Designing a minibinder against a nuclear transport factor 2 family protein

The target is a nuclear transport factor 2 family protein from Bacteroidota.

Target sequence: MKPTQLVFNFQLIEDKLNDAYVNNDCEKLEELLSNGWSIVEPSFGIISKTDFLKLMKEGKLVHSKMRKEVLQVKNFENIVIVISKGKNIGEYLNVPFDIEVWVTNIFRIENSRWVCILTQEAPIPCVVA

Starting binder: GRRAAYFPATRAGRRLMVRLLRKYGLDEEHAPFLLRIVSYQVGRSSPREAERFVREVAARQRR

Predicted complex (target, then binder):
């Protein structure tokens, strides 16, 4: 498969995941994220799937827009590493956020579907005049 | 004064956020996500700016 086709295919997969976040579709997220999934970020360290989805189910964390452009895909057969960049826009505890991030997602084939097993975000500080 | 936390997840920045949450009656469990917002979205966080932010958050919760 050509690199551009691989990027295109994983852009579709990333869009589905990000749409599930924006729609607060926790049932879809249960399917798209592995049971052992976690998210890693400098401000909060490691958060498990259960704990992360709980924040969404309880309405503490809400996304209104999440757009990530896939920039690189590294294919290792049943493991794919996706590097993207974009924005997380929403509210935490009704406090608005609009944070640009570098994202690394790791996907694995599970039951003939690509399932995200790890997300790491590297936020980009906003410059304030 | 102490230097403001300009980097996410710093020990000093976390401690300041926890103290501010206590001062304004907010649960300490919120420190990780609020620290992320003040550190990355505001761009530069002095103790004064962080306190103004937490005071505003507390006001939102009481409306």
């Amino acid at each position: 498969m050509k690199p551009t086709q691989l990027v295109f295919n994983f852009q579709l997969i990333e869009d589905k995941l990000n749409d599930a976040y924006v729609n607060n579709d926790c049932e879809k997220l249960e399917e798209l994220l592995s049971n052992g999934w976690s998210i890693v970020e400098p401000s909060f360290g490691i958060i498990s799937k259960t704990d992360f989805l709980k924040l969404m189910k309880e309405g503490k964390l809400v996304h209104s827009k999440m757009r990530k452009e896939v920039l690189q895909v590294k294919n290792f057969e049943n493991i794919v590493i996706v590097i993207s960049k974009g924005k997380n826009i929403g509210e935490y505890l009704n406090v608005p956020f609009d944070i640009e991030v570098w994202v690394t997602n790791i996907f694995r084939i599970e039951n003939s579907r690509w399932v995200c097993i790890l997300t790491q975000e590297a936020p980009i500080p906003c410059v304030v005049a | 004064g102490r230097r403001a936390a300009y980097f996410p997840a710093t020990r000093a920045g976390r401690r300041l956020m926890v103290r501010l949450l206590r001062k304004y009656g907010l649960d300490e469990e919120h420190a990780p996500f609020l620290l992320r917002i003040v550190s990355y979205q505001v761009g530069r966080s002095s103790p004064r700016e962080a306190e103004r932010f937490v005071r505003e958050v507390a006001a939102r919760q009481r409306r």

All structures here are computed models of the binder with its target, so every outcome is a prediction rather than a measurement.

Round 1 makes the binder replacements Met17→Ile and Ile37→Leu, and the modelled interface deteriorates sharply. Met17 has no lasting contact with the target, while Ile37, on the binder's second helix, rests against target Val95 and Phe97. The variant cannot be placed reliably. Leucine branches differently and may fit that hydrophobic patch poorly, though the change at 17 could also disturb the fold.

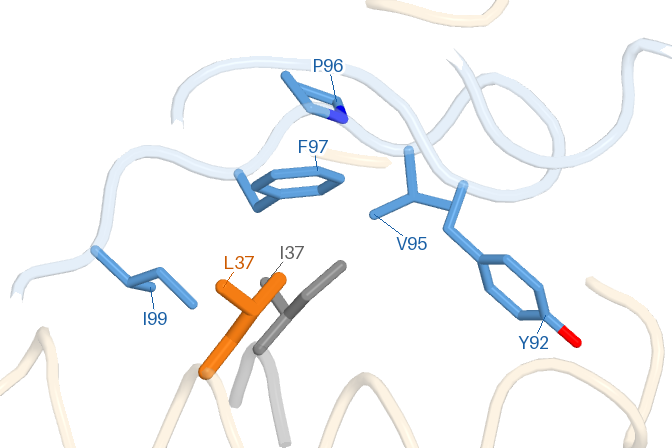
Ile37→Leu near target Tyr92, Val95 and Phe97, with the old side chain gray, the new one orange and the target's residues blue. Dashes in these pictures mark polar contacts in a single prediction; the text goes by what most predictions agree on, which may be fewer bonds.

Round 2, again from the starting binder, combines Pro8→Glu, His30→Asn and Arg36→Phe. This variant is predicted to bind worse, and its position is uncertain. Pro8 is off the interface, but His30 hydrogen-bonds to target Tyr92, and Arg36 forms salt bridges with target Glu41 and Glu121. Phenylalanine cannot pair with those acids, which makes it a plausible culprit.

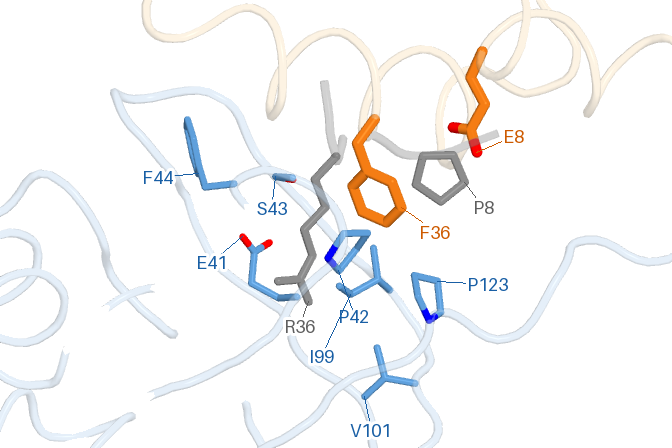
Arg36→Phe and Pro8→Glu, with target Glu41, Ser43, Phe44 and Ile99.

With Val42→Trp, Gly43→Phe and Gln61→Glu, round 3 is expected to give a much weaker binder. The two strand residues only graze target Cys126 and Val128, and Gln61 hydrogen-bonds to the backbone of target Leu93. No clear binding mode emerges. The large rings may crowd the strand, and glutamate lacks the amide's hydrogen-bond donor.

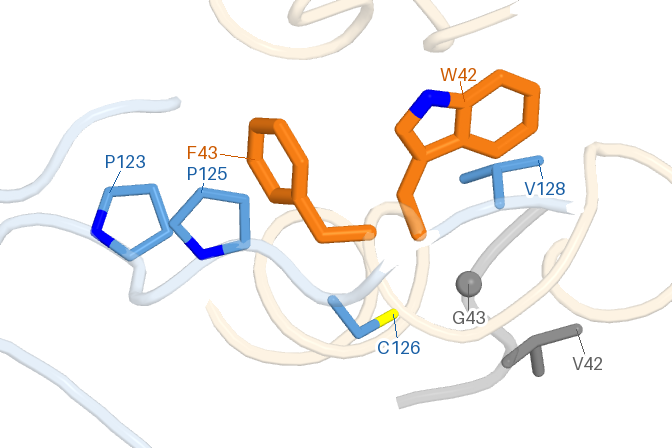
Gly43→Phe and Val42→Trp, with target Pro123, Pro125, Cys126 and Val128.

In round 4, Leu34→Phe, Phe53→His and Arg60→Gln make the predicted binding far worse. Binder Leu34 leans on target Tyr92 and binder Phe53 on target Val95, while Arg60 brushes the target from Asn94 to Pro96. The new contacts are too uncertain to read, but enlarging one hydrophobic residue and making another polar could spoil the packing between binder helices and target.

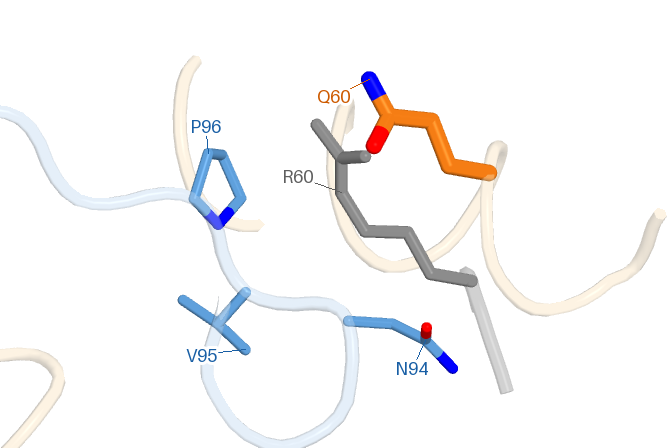
Arg60→Gln beside target Asn94, Val95 and Pro96.

Round 5 tries Ala9→Gln, Glu29→Asp and Val42→Ala, and the modelled interface deteriorates, leaving no dependable placement. In the parent sequence, the best design so far, Ala9 sits against target Pro42 and Ser43, Glu29 pairs with target Lys60, and Val42 contributes little contact. Glutamine may be too long for its spot, or aspartate too short to reach the lysine.

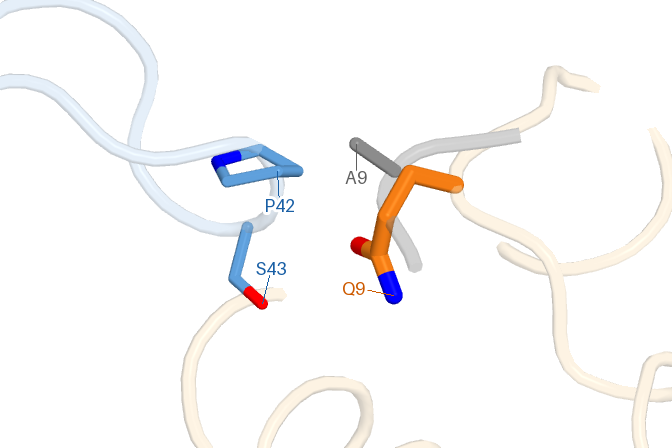
Ala9→Gln beside target Pro42 and Ser43.

Round 6 pairs Ile37→Phe with Tyr40→Arg, and the result is expected to be a far weaker binder. Both sit on the second helix, where Tyr40 lies against target Pro123 and Pro125 and shares a backbone hydrogen bond with target Cys126. With no trustworthy complex to inspect, either extra bulk at 37 or the lost ring at 40 could be responsible.

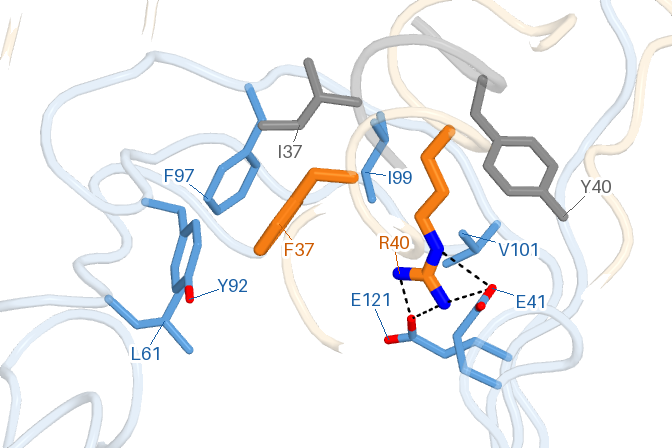
Tyr40→Arg and Ile37→Phe, with target Glu41, Tyr92, Phe97 and Ile99.

Round 7 brings Glu29→Tyr, Pro32→Glu and Val42→Ile. The variant is predicted to bind much worse and finds no settled position. Tyrosine cannot keep the salt bridge to target Lys60, and glutamate puts a charge where Pro32 meets the ring of target Phe44. Both seem costlier than the modest change at peripheral position 42.

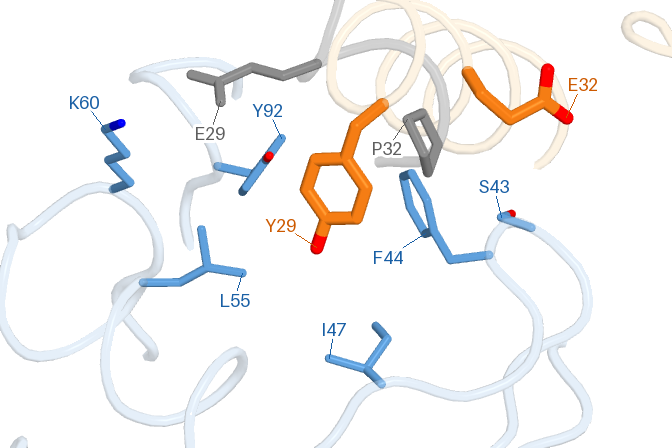
Glu29→Tyr and Pro32→Glu, with target Phe44, Ile47, Leu55 and Lys60.

After Tyr40→Trp and Arg60→Val in round 8, the modelled interface deteriorates badly. Tryptophan may be too broad for the space Tyr40 occupies by the target prolines, and valine, a poor helix former, may unsettle the binder's third helix. The model offers no reliable arrangement to test either idea.

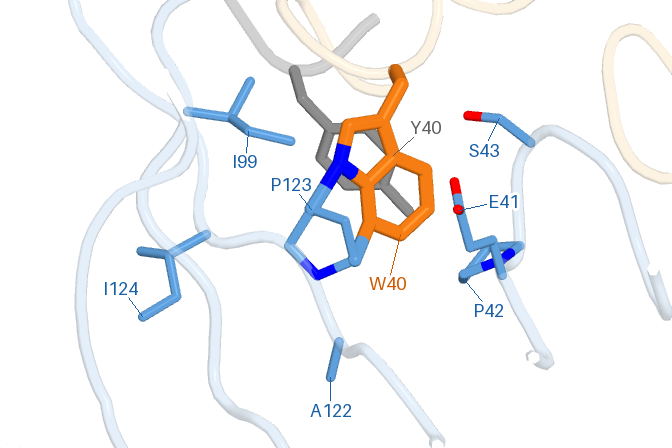
Tyr40→Trp among target Glu41, Ile99, Pro123 and Ile124.

Round 9 introduces Arg36→Leu, Ile37→Tyr and Phe53→Tyr, and a much weaker binder is expected. Its docking is unresolved, but the chemistry suggests why: leucine gives up the salt bridges of Arg36, while both tyrosines add bulk and hydroxyl groups at positions facing hydrophobic target Val95.

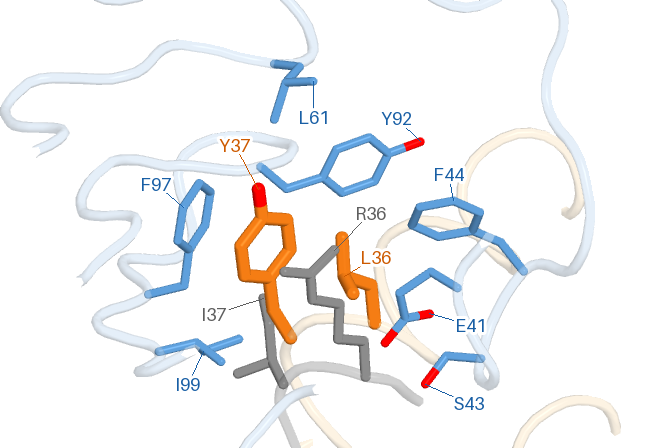
Arg36→Leu and Ile37→Tyr, with the variant laid onto the earlier design's pose near target Glu41, Phe44, Tyr92 and Phe97.

Round 10 makes Tyr6→Leu and Gln61→Asn, and the modelled interface improves. Binder position 6 stays clear of the target in both forms. On the third helix, Asn61 keeps glutamine's hydrogen bond to the backbone of target Leu93, nestles against that residue and adds a hydrogen bond to target Asn94. The shorter amide seems to suit this target loop, although an indirect effect of Leu6 is possible. This becomes the parent sequence.

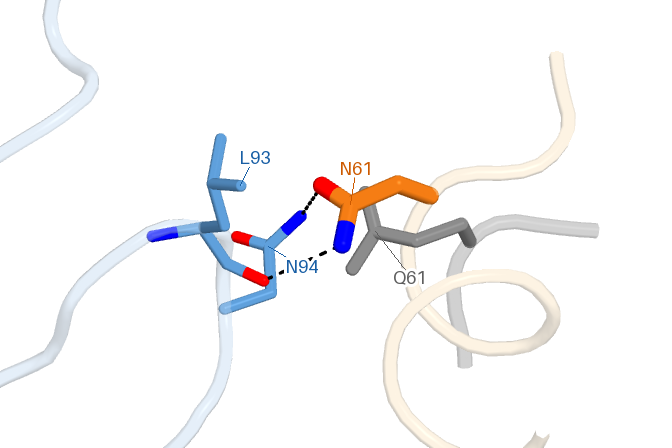
Gln61→Asn beside target Leu93 and Asn94.

In round 11, His30→Asp and Tyr40→Arg give a design predicted to bind better. Asp30 retains histidine's contacts with target Tyr92 and Leu93, including the hydrogen bond to Tyr92, and turns a simple contact with target Lys60 into a salt bridge. Arg40 gives up target Pro125 and Cys126, keeps Pro123, and gains Ile99 and a salt bridge to Glu41. Meanwhile binder Glu29 and Arg36 lose their bridges to target Lys60 and Glu41, and binder Gln41 leaves target Phe97.

The new charges thus partly take over existing pairings, and neither can be credited alone. Since arginine is tolerated here, Phe37 looks the likelier problem in round 6, though the backgrounds differ. Both replacements join the parent sequence.

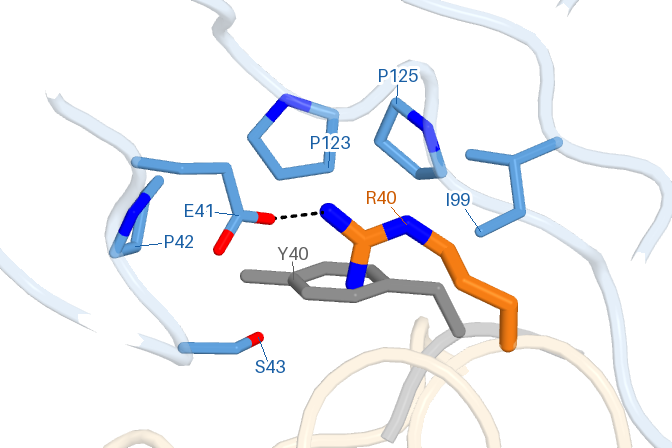
Tyr40→Arg, with target Glu41, Ile99, Pro123 and Pro125.

Round 12 tests Ala4→Ser and Phe33→Arg, which are expected to weaken binding greatly. Binder position 4 is off the interface either way. Phe33, on the second helix, fills a hydrophobic site formed by target Phe44, Ile47, Phe52, Leu55, Leu61 and Tyr92, whereas arginine reaches only Phe44 and Tyr92. The binder shifts, and its Arg36 loses target Glu41, Ile99 and Glu121. New salt bridges from binder Asp27 and Glu29 to target Lys60 and Lys54 apparently cannot make up for the lost anchor.

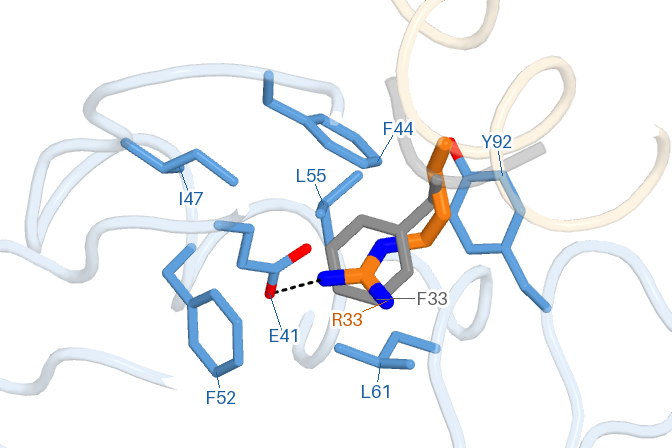
Phe33→Arg among target Phe44, Ile47, Phe52, Leu55, Leu61 and Tyr92.

With Gln41→Met and Gly43→Trp in round 13, the modelled interface deteriorates severely. The old binder residues only skim target Pro96 and Val128, and the new ones make no persistent contact. Such small losses do not explain the result. Glycine may matter to the binder's own shape, which would also fit round 3.

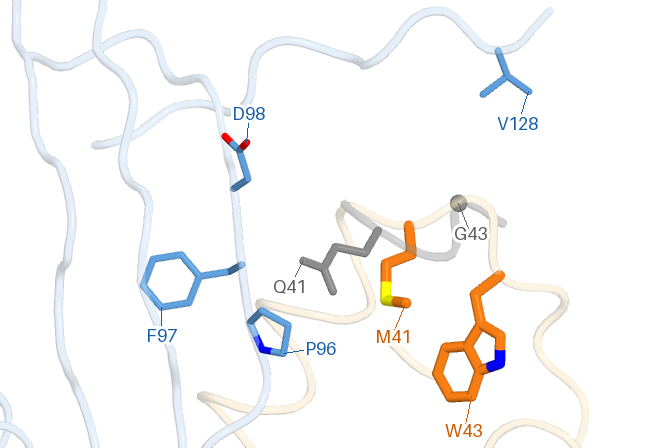
Gln41→Met and Gly43→Trp, with target Pro96, Phe97, Asp98 and Val128.

Round 14 uses Ala4→Thr and Arg60→Trp, and the variant is predicted to bind far worse, with no convincing placement. Ala4 lies away from the target, but in the current parent sequence Arg60 hydrogen-bonds to the backbone of target Asn94 and touches Asn94 and Val95. A rigid indole probably cannot copy that flexible polar reach.

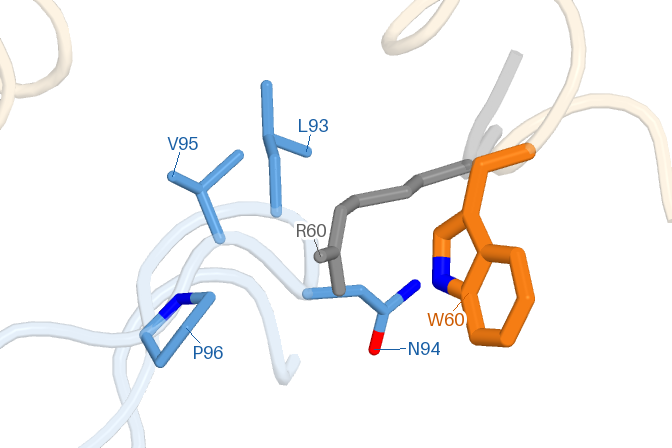
Arg60→Trp beside target Leu93, Asn94, Val95 and Pro96.

For round 15, Ile37→Leu and Asn61→Leu, the expectation is a much weaker binder. The complex is poorly defined, but a leucine side chain at 61 cannot form hydrogen bonds with target Leu93 or Asn94. Leu37 also appeared in round 1, adding to the suspicion that target Val95 and Phe97 favor isoleucine's shape.

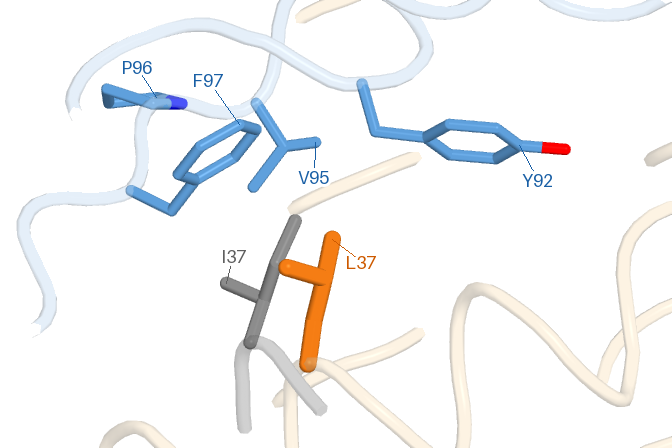
Ile37→Leu near target Tyr92, Val95, Pro96 and Phe97.

Round 16 combines Phe33→Arg with Asn61→Arg, and the modelled interface deteriorates steeply. As in round 12, a charged side chain replaces the ring in the target's hydrophobic site, and this time no stable placement appears. Arginine may also be too long to reproduce the hydrogen bonds of Asn61.

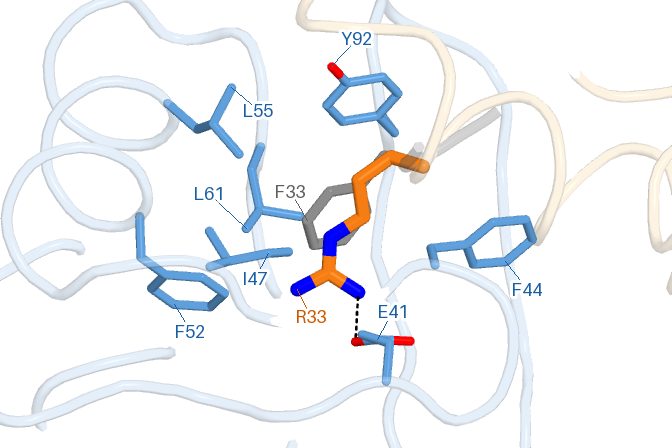
Phe33→Arg, with target Phe44, Ile47, Leu55 and Tyr92.

In round 17, Leu34→Phe, Leu35→Phe and Arg60→Leu yield a variant predicted to bind much worse. Binder Leu34 abuts target Tyr92 and binder Leu35 only just reaches target Ser43, so two rings may overcrowd the second helix. Leucine at 60 also forfeits the hydrogen bond to target Asn94. The variant's position is too doubtful to separate these causes.

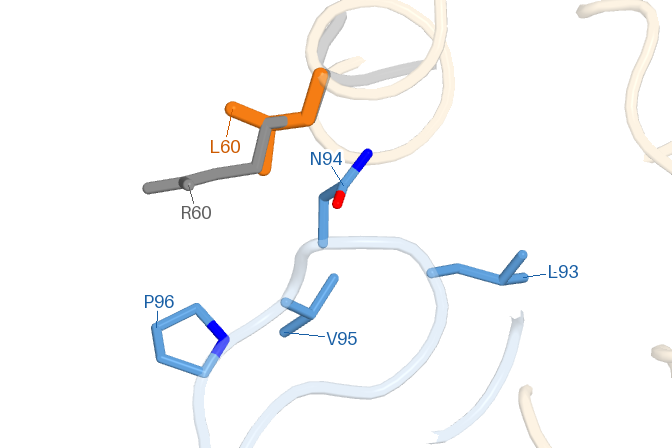
Arg60→Leu beside target Leu93, Asn94, Val95 and Pro96.

Round 18 makes Ala9→Asn, Arg11→Pro and Asp27→Glu, and the design is expected to be a stronger binder. Ala9 has no regular target contact in this parent sequence, but Asn9 hydrogen-bonds to target Ser43. Asp27 only brushes target Lys60, whereas the longer Glu27 forms a salt bridge with it. Position 11, in the first helix, stays off the interface. Binder Arg36 regains its bridge to target Glu41, while binder Arg60 loses touch with target Val95. The added polar contacts plausibly explain the gain, though proline could help shape the binder. All three are kept.

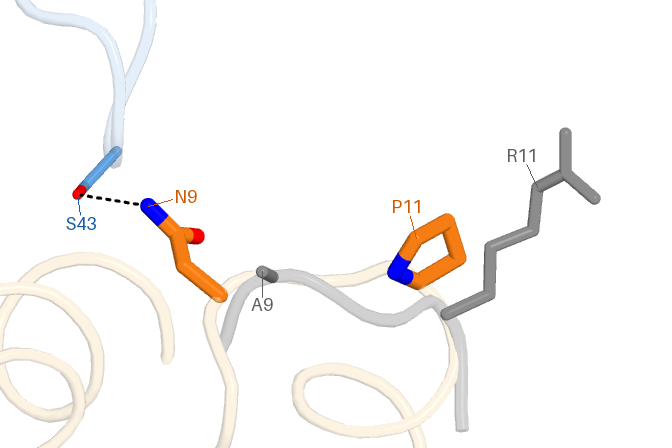
Ala9→Asn and Arg11→Pro, with the old binder laid onto the new pose and target Ser43 drawn.

The round 18 design is the best overall, with a confidently modelled interface and far better predicted binding than the start. It carries Tyr6→Leu, Ala9→Asn, Arg11→Pro, Asp27→Glu, His30→Asp, Tyr40→Arg and Gln61→Asn.

Final binder: GRRAALFPNTPAGRRLMVRLLRKYGLEEEDAPFLLRIVSRQVGRSSPREAERFVREVAARNRR

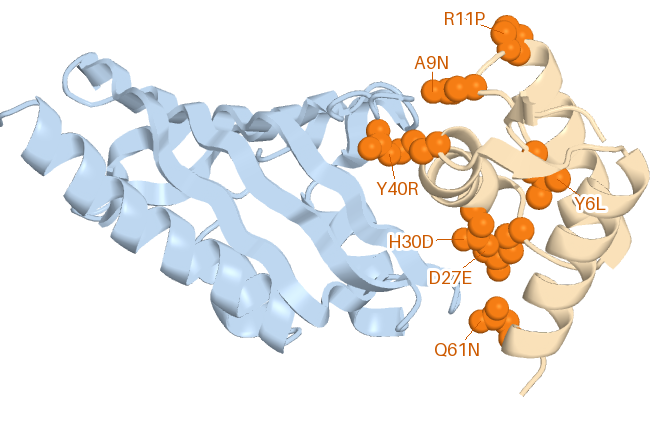
The whole final complex, with the target pale blue, the binder pale orange and the side chains that differ from the start as orange spheres.

Every round changes several residues, so preferences at single positions are inferences. The predictions favor keeping the binder's hydrophobic center: Phe33 against target Phe44, Ile47, Leu55 and Tyr92, Pro32 on target Phe44, and Leu34, Ile37, Phe53 and Val57 around target Val95.

Around that center, they favor polar side chains of suitable length. Binder Glu27, Glu29 and Asp30 pair with target Lys60, and Asp30 also hydrogen-bonds to target Tyr92. Binder Arg36 bridges target Glu41 and Glu121, while Arg40 lies along target Ile99 and bonds to the backbone of target Ile124. Small amides suit binder positions 9 and 61, facing target Ser43 and the Leu93–Asn94 loop, where binder Arg60 adds another hydrogen bond.

The predictions argue against a charge at binder position 33, removing arginine from 36 or 60, reshaping Ile37, and placing large aromatic rings at 34 or on the strand at 42 and 43.